# Tuning an antibody Fv against MoaD

The target was the molybdenum cofactor biosynthesis protein MoaD from Halorhodospira halochloris.

Target sequence: MSTTKEHIAVYIEFFGAFREYGTGVELSLESGCRAEQVKLALESTIGSGAANLLTHSVLADEEQILGPDWQLDKPAHLAILPPVSGG

Starting Fv: VH: EVQLQQSGAELVRPGSSVKISCKGSGYTLPIAVVNWVKQRPGQGLEWIGQIFVGYGIANYNGKFKGKATLTADKSSSTAYMQLSSLTSEDSAVYFCASRPFEQFGYLGFWGQGTSVTVSS VL: DIVLTQSPASLTVSLGQRATISCRASESLSSSGGSYIHWYQQKPGQPPKLLIYRASNLASGIPARFSGSGSRTDFTLTINPVEADDVATYYCQQSSRGLMTFGGGTKLEIK

Predicted structure:
């Protein structure tokens, strides 16, 4: 059964190479989104030129890197962290 | 309450390096973002860069790449800035400033400043 | 890089009067989340202290006689009424795009 889900605010702060795209962005996403869905929404917002960088990047909250079981269930402030490199 | 304590004043010679520290004492700051700001005597404020302490990832003002290196020790809630190849242009007060993770973009908590004097 | 131009560089006012400090950005600071421009007060020998965040929000513990306004490229810090404790240098700062930048400062004095 299809239901209308609540949309939840997610702020994504940019680090490292992502600073090319700004300092951060706010997204409105459906409750239950997993980390990979958040990354896809971020790509849609900042442009397909970031696709490769995003593929190698992780989302993190204040305590940990988000794993495959993470789901969006309340307003969140996340960081997008590029791979460790020369900067 | 978040409080930032910076290491003491430094008097150093040209060509040397100095490392200043910034220690948080209120809450655990594993994901705290610590910013560094330079102020030369009688002049304004200049952003050097920031470090996400819990993850050790830094962003730099390009003007300070090669001059400043930002690091952090997660276990002690301490951020560091090393300044290398010092010249008289590096004589300034250096502030660290942090924010709670949720308060993006502005600097609510400041250290007392560390004076660096480069003289021969 | 976004350049912030503050005016005036120095300002002398009487106690009880209004002080108005301008900050002009080289490009628009407006976004869907508001305007990411912030104001700080700095007294000699002290670190800066946050007064206003995101153009118009009063920081915790700051008296209501401080206010911020503006949009796009033109922003204003207003102090009304000015009190003796307000003698300081005031800085605007942007965090909208690129590297974080500060205005050149405005020194406030009481006559």

All structures here were computed, and every outcome is a prediction drawn from scoring a modelled interface, not a measurement.

## The CDR-L3 edge

Round 1 changed VL Ser95 to Gly and VL Leu99 to Gly. (Numbering is sequential along each chain, and residues without VH or VL belong to the target.) The serine's backbone had hydrogen-bonded to Thr23, while the leucine only grazed Arg19. Predicted affinity held about level, and the starting design remained the incumbent, the best so far. Both glycines made only faint contact, which suggests that neither the side chains nor the lost hydrogen bond contributed much.

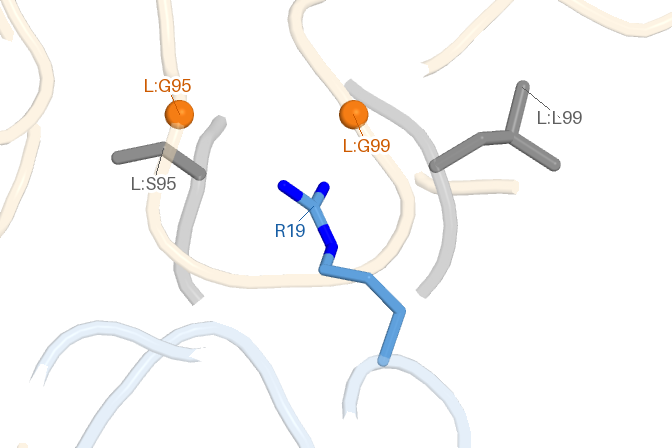
VL Ser95 to Gly and VL Leu99 to Gly near Arg19, with old side chains gray, new ones orange and target residues blue. The close-ups each come from a single predicted structure, whose polar contacts are dashed; the discussion ignores those that don't recur across predictions.

## The VH loops and the target's strands

Round 2 paired VH Phe52 to Tyr with VL Gly98 to Leu. The CDR-H2 phenylalanine had rested against Phe15, Ala79 and Leu81, and the glycine's backbone had hydrogen-bonded to Arg19. Predicted binding was weaker. The variant could not be placed reliably on the target, so its contacts are unknown. A hydroxyl may have been unwelcome on that nonpolar patch, or leucine may have crowded CDR-L3.

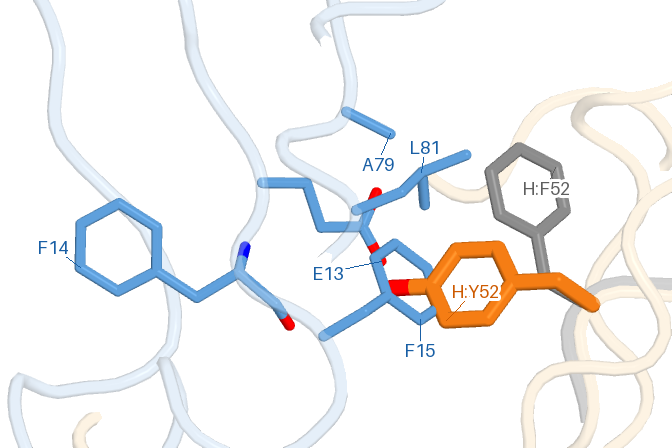
VH Phe52 to Tyr, overlaid on the incumbent's pose, with Glu13, Phe14, Phe15, Ala79 and Leu81.

Round 3 made two mutations in CDR-H3, VH Arg99 to Lys and VH Phe101 to Ser. The arginine had formed a salt bridge with Glu13. The phenylalanine had lain against Glu62, His77, Leu78 and Ala79, with a backbone hydrogen bond to His77. The modelled interface deteriorated, and no dependable pose emerged. Lysine keeps the charge but has less reach, while serine gives up the whole ring, so either could have been responsible.

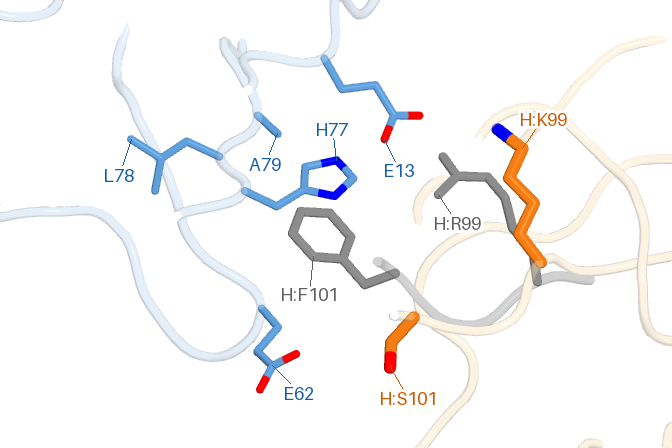
VH Arg99 to Lys and VH Phe101 to Ser, overlaid on the incumbent's pose, with Glu13, Glu62, His77, Leu78 and Ala79.

In round 4, VH Ile31 to Trp replaced a CDR-H1 residue that leaned on Glu62, and VL Gly98 to Pro replaced the glycine bonded to Arg19. Predicted affinity fell, and the binding geometry became uncertain. Tryptophan may have been too bulky, or proline, which restricts the backbone and lacks an amide hydrogen, may have disturbed CDR-L3.

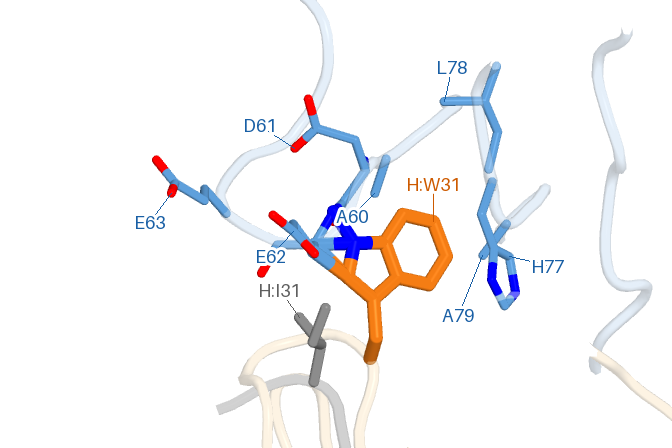
VH Ile31 to Trp, with Ala60 through Glu63 and His77 through Ala79.

Round 5 combined VH Asn59 to Phe with VH Phe104 to Tyr. The asparagine had touched Phe15 and Arg19 and hydrogen-bonded to the backbone of Gly16, while VH Phe104 had met Tyr11, Glu13 and His77. The variant was inferior by the score and had no trustworthy placement. A phenylalanine side chain cannot supply the asparagine's hydrogen bond, a plausible cost, although the tyrosine's effect could not be separated.

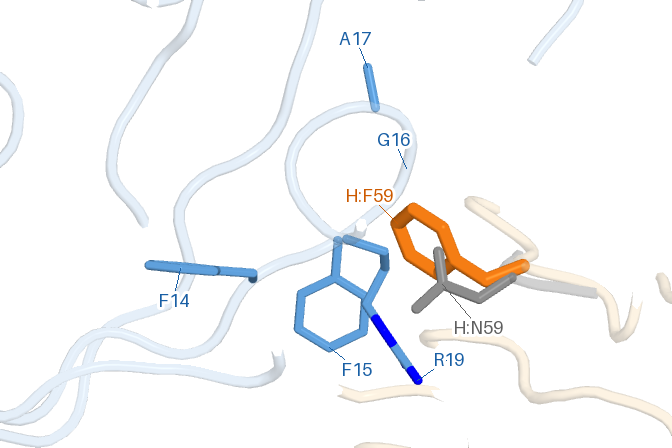
VH Asn59 to Phe, overlaid on the incumbent's pose, with Phe14 through Ala17 and Arg19.

## Around the acidic loop

Round 6 introduced VH Ile31 to Gly and VL Met100 to Tyr. The isoleucine had sat against Glu62, and the methionine had no consistent contact. The modelled interface improved, and this variant became the incumbent.

The new residues did little directly: the glycine brushed Glu62, and the tyrosine brushed Arg19 and Thr23. Elsewhere, however, VH Phe52 gained contact with Glu62, and VH Tyr55 with Asp61 and Gln64. Removing a branched hydrocarbon beside the target's acidic loop may have let CDR-H2 settle closer, though the VL mutation could also have helped.

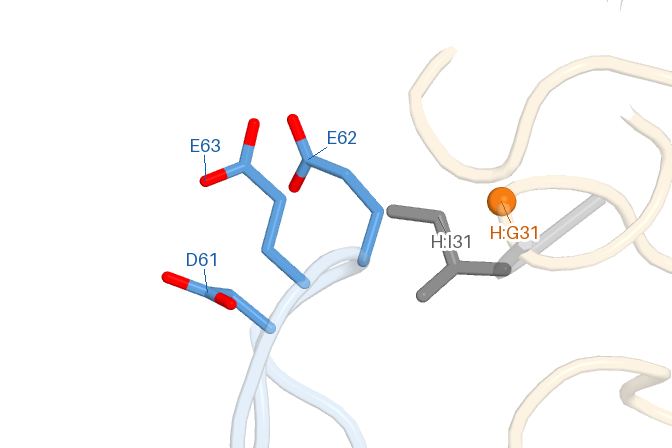
VH Ile31 to Gly beside Asp61, Glu62 and Glu63.

Round 7 changed VH Gly54 to Arg in CDR-H2 and VL Ser32 to Asp in CDR-L1. The glycine had lacked a steady partner, and the serine had just reached Glu26. Predicted affinity rose, so both mutations were carried forward. The arginine hydrogen-bonded to the backbone of Glu62 and lay along Glu63, whereas the aspartate made no stable contact. The arginine is therefore the likelier contributor, since a long, positive hydrogen-bond donor suits a run of acidic residues, but it was not tested alone.

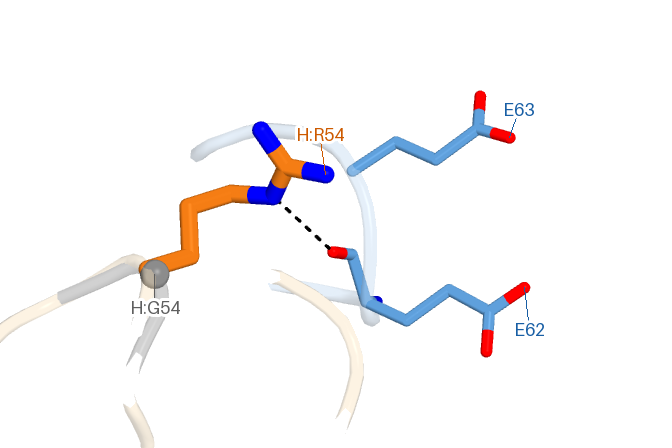
VH Gly54 to Arg beside Glu62 and Glu63.

## CDR-H3 near His77

Round 8 brought VH Thr28 to Asn and VH Phe104 to Pro. The threonine had no regular contact, and the phenylalanine by then touched Tyr11, Glu13 and Thr23. The result was expected to be a stronger binder and took over as incumbent. The proline rested on His77, while the asparagine found no steady partner. These contacts do not readily explain the gain, though proline may have stiffened CDR-H3 in a useful shape.

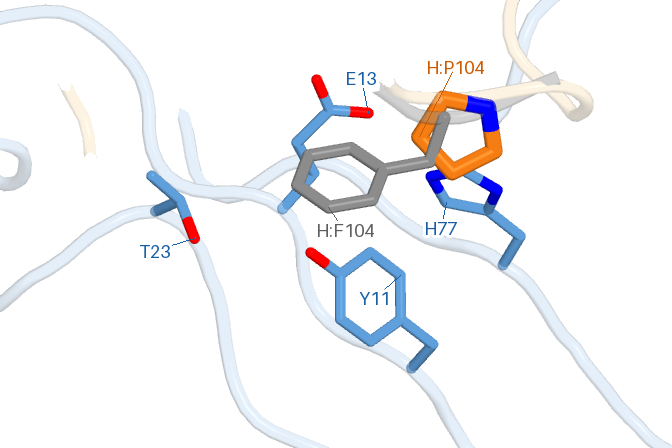
VH Phe104 to Pro, with Tyr11, Glu13, Thr23 and His77.

Round 9 tested VH Phe101 to Lys with VL Arg97 to Asn. In the incumbent, this phenylalanine was nestled among Glu13, Phe15, Asp61, Glu62, His77, Leu78 and Ala79, while the arginine merely skimmed Thr23. Predicted binding was far weaker, and no reliable pose was found. Despite the nearby acids, a flexible positive chain was probably a poor substitute for a broad, flat ring.

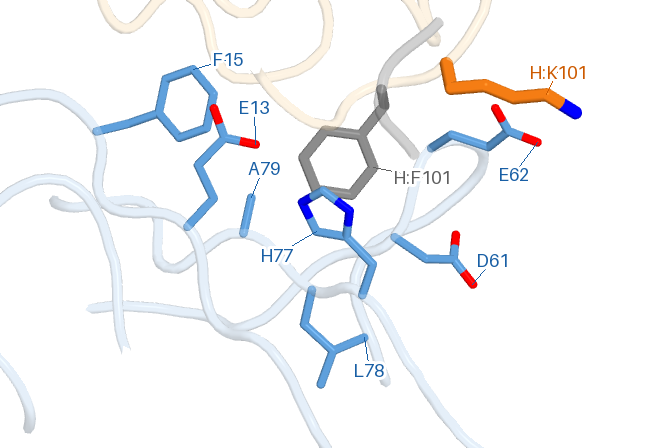
VH Phe101 to Lys, overlaid on the incumbent's pose, with Glu13, Phe15, Asp61, Glu62 and His77 through Ala79.

## CDR-H2 and CDR-H3 around Glu62

Round 10 joined VH Gly31 to Lys with VH Tyr55 to Asn. The glycine had hardly touched Glu62. The tyrosine had pressed against Ala60, Gln64, Ile65 and Leu81 and hydrogen-bonded to the backbones of Asp61 and Gln64. Predicted affinity fell sharply, leaving the new contacts unresolved. Asparagine can form hydrogen bonds, but it probably lacked the reach and surface to do both of the tyrosine's jobs. The lysine may also have crowded CDR-H1.

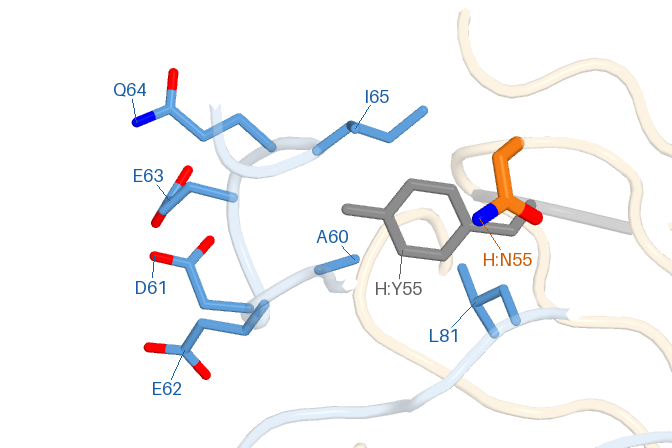
VH Tyr55 to Asn, with Ala60 through Ile65 and Leu81.

In round 11, VH Tyr55 to Thr replaced the same tyrosine, and VL Leu99 to Phe enlarged a residue in glancing contact with Arg19. The modelled interface deteriorated severely, with no credible placement of the Fv. Given how peripheral the leucine was, the short threonine seems the more likely cause.

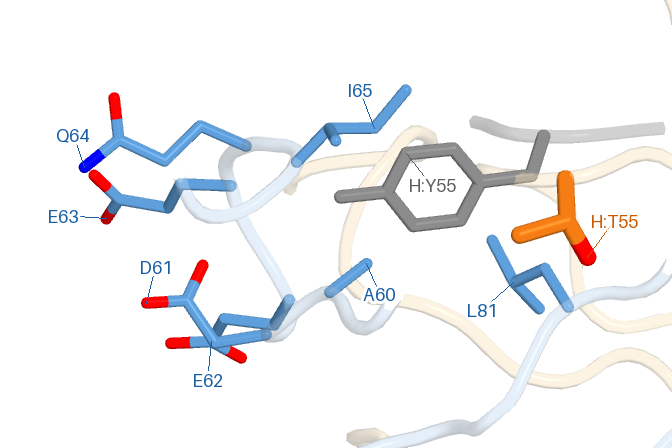
VH Tyr55 to Thr, overlaid on the incumbent's pose, with Ala60 through Ile65 and Leu81.

Round 12 combined VH Glu102 to Arg with the reversion VH Pro104 to Phe. The glutamate had sat near the similarly charged Glu62, and the proline against His77. The variant roughly tied the incumbent by the score and was not kept. The arginine lay against Glu62 and formed a salt bridge with it, and the phenylalanine met Tyr11, Glu13 and His77, but VH Tyr55 lost its packing against Gln64. A benefit from the charge reversal may have been cancelled by giving up the proline.

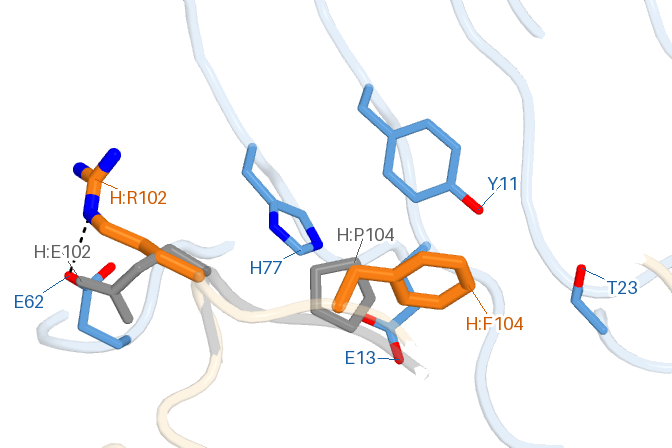
VH Glu102 to Arg and VH Pro104 to Phe, with Tyr11, Glu13, Thr23, Glu62 and His77.

Round 13 paired VH Arg54 to Lys with VH Tyr55 to Thr. The arginine had engaged Glu63 and the Glu62 backbone, next to the tyrosine's hydrogen bonds with Asp61 and Gln64. This design was expected to be a much weaker binder, and its pose was indeterminate. Every replacement of VH Tyr55 had now accompanied a large loss, each with a different partner mutation, which points to the tyrosine as the common cause.

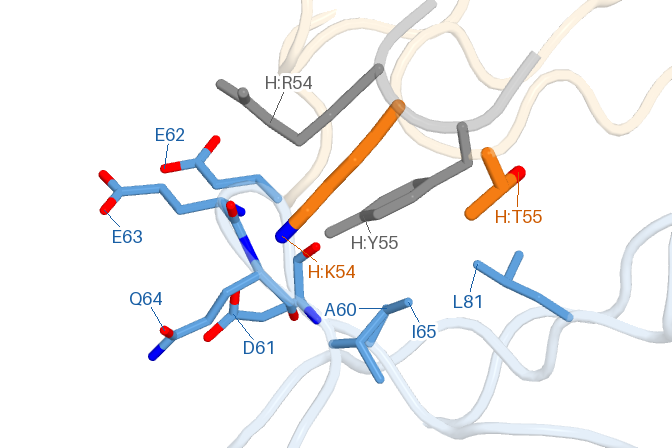
VH Arg54 to Lys and VH Tyr55 to Thr, overlaid on the incumbent's pose, with Ala60 through Ile65 and Leu81.

Round 14 changed VH Gly31 to Ser, at the fringe of Glu62, and VH Phe101 to Leu, where the ring had bridged the target's strands and acidic loop. The variant was far inferior by the score and could not be positioned with confidence. Because serine, lysine and leucine at VH 101 all came with losses, the site probably needed the ring's size and shape as well as its hydrophobicity.

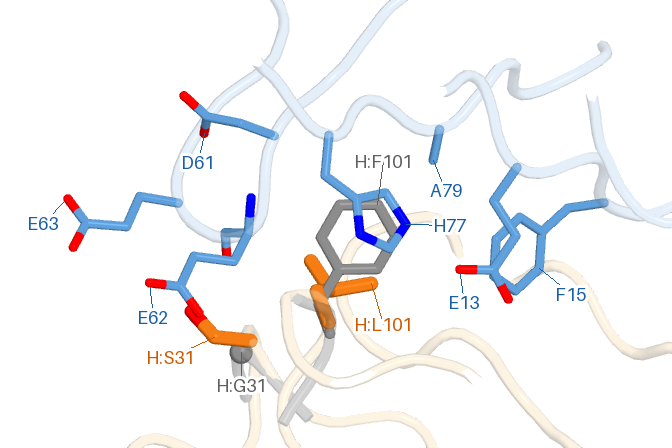
VH Gly31 to Ser and VH Phe101 to Leu, overlaid on the incumbent's pose, with Glu13, Phe15, Asp61 through Glu63, His77 and Ala79.

## The charged positions of CDR-H3

Round 15 introduced VH Arg99 to Tyr and VH Glu102 to Thr. The arginine had been paired with Glu13, and the glutamate had faced Glu62. Predicted binding was weaker. The tyrosine hydrogen-bonded to Glu13, and the threonine lightly touched Glu62 and His77. Trading a salt bridge for a neutral partner's hydrogen bond apparently cost more than removing the repulsion returned.

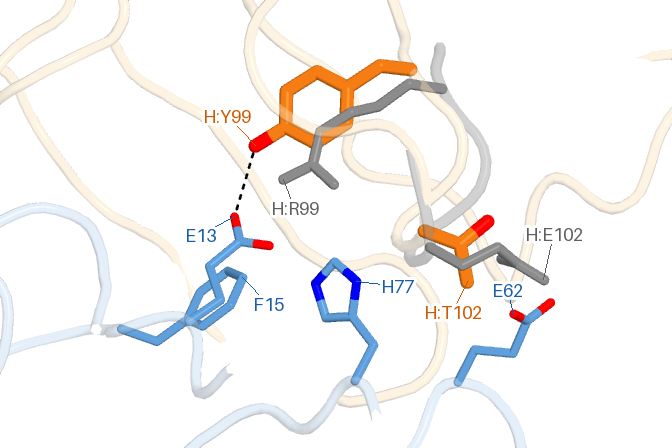
VH Arg99 to Tyr and VH Glu102 to Thr, with Glu13, Phe15, Glu62 and His77.

Round 16 combined VH Glu102 to Arg, again opposite Glu62, with VL Arg97 to Ser, where the old side chain had skimmed Thr23. Predicted affinity rose, making this the new incumbent.

VH Arg102 again lay against Glu62 in a salt bridge, and the serine grazed Arg19 and Thr23. VH Asn28 gained a hydrogen bond to Glu63, while VH Phe52 lost its packing against Ala79 and VH Tyr55 against Gln64. Turning repulsion into attraction, this time with VH Pro104 retained, is a reasonable explanation, though the serine may share the credit.

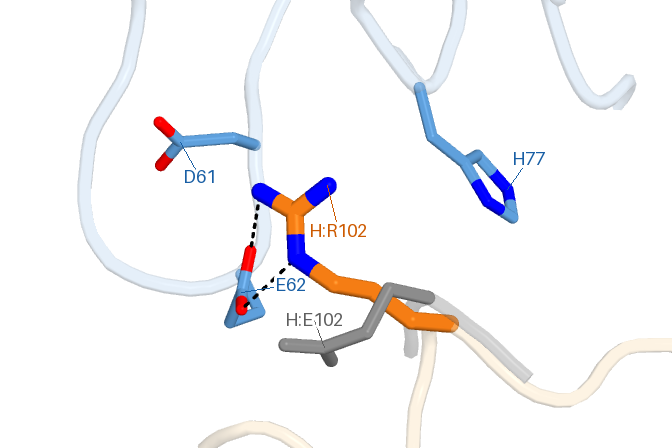
VH Glu102 to Arg beside Asp61, Glu62 and His77.

## The whole interface

The round 16 design was the best overall, with a confidently modelled interface and far stronger predicted binding than the start. It carried VH Asn28, VH Gly31, VH Arg54, VH Arg102 and VH Pro104, together with VL Asp32, VL Ser97 and VL Tyr100.

Final Fv: VH: EVQLQQSGAELVRPGSSVKISCKGSGYNLPGAVVNWVKQRPGQGLEWIGQIFVRYGIANYNGKFKGKATLTADKSSSTAYMQLSSLTSEDSAVYFCASRPFRQPGYLGFWGQGTSVTVSS VL: DIVLTQSPASLTVSLGQRATISCRASESLSSDGGSYIHWYQQKPGQPPKLLIYRASNLASGIPARFSGSGSRTDFTLTINPVEADDVATYYCQQSSSGLYTFGGGTKLEIK

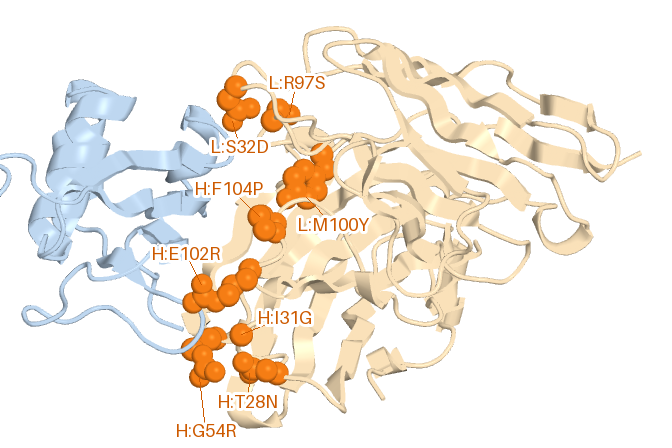
The final complex, with the target pale blue, the binder pale orange and side chains that differ from the start as orange spheres.

Since all mutations came in pairs, preferences at single positions remain inferences. The predictions most clearly favor two aromatic anchors: VH Phe101 between the strands and the acidic loop, and VH Tyr55 against Ala60 and Leu81, bonded to the backbones of Asp61 and Gln64. Beside them, the nonpolar VH Phe52 covered Phe15, along with VH Val33 and VH Ile57, which were never varied.

Around that core, the predictions favor arginines facing the target's acids: VH Arg99 at Glu13, VH Arg102 at Glu62 and VH Arg54 at Glu63. More tentatively, they favor glycine at VH 31 and VL 98, proline at VH 104 and asparagine at VH 59. They argue against shrinking either aromatic anchor, adding bulk at those two glycines, giving up the salt bridge to Glu13 or leaving a negative charge opposite Glu62.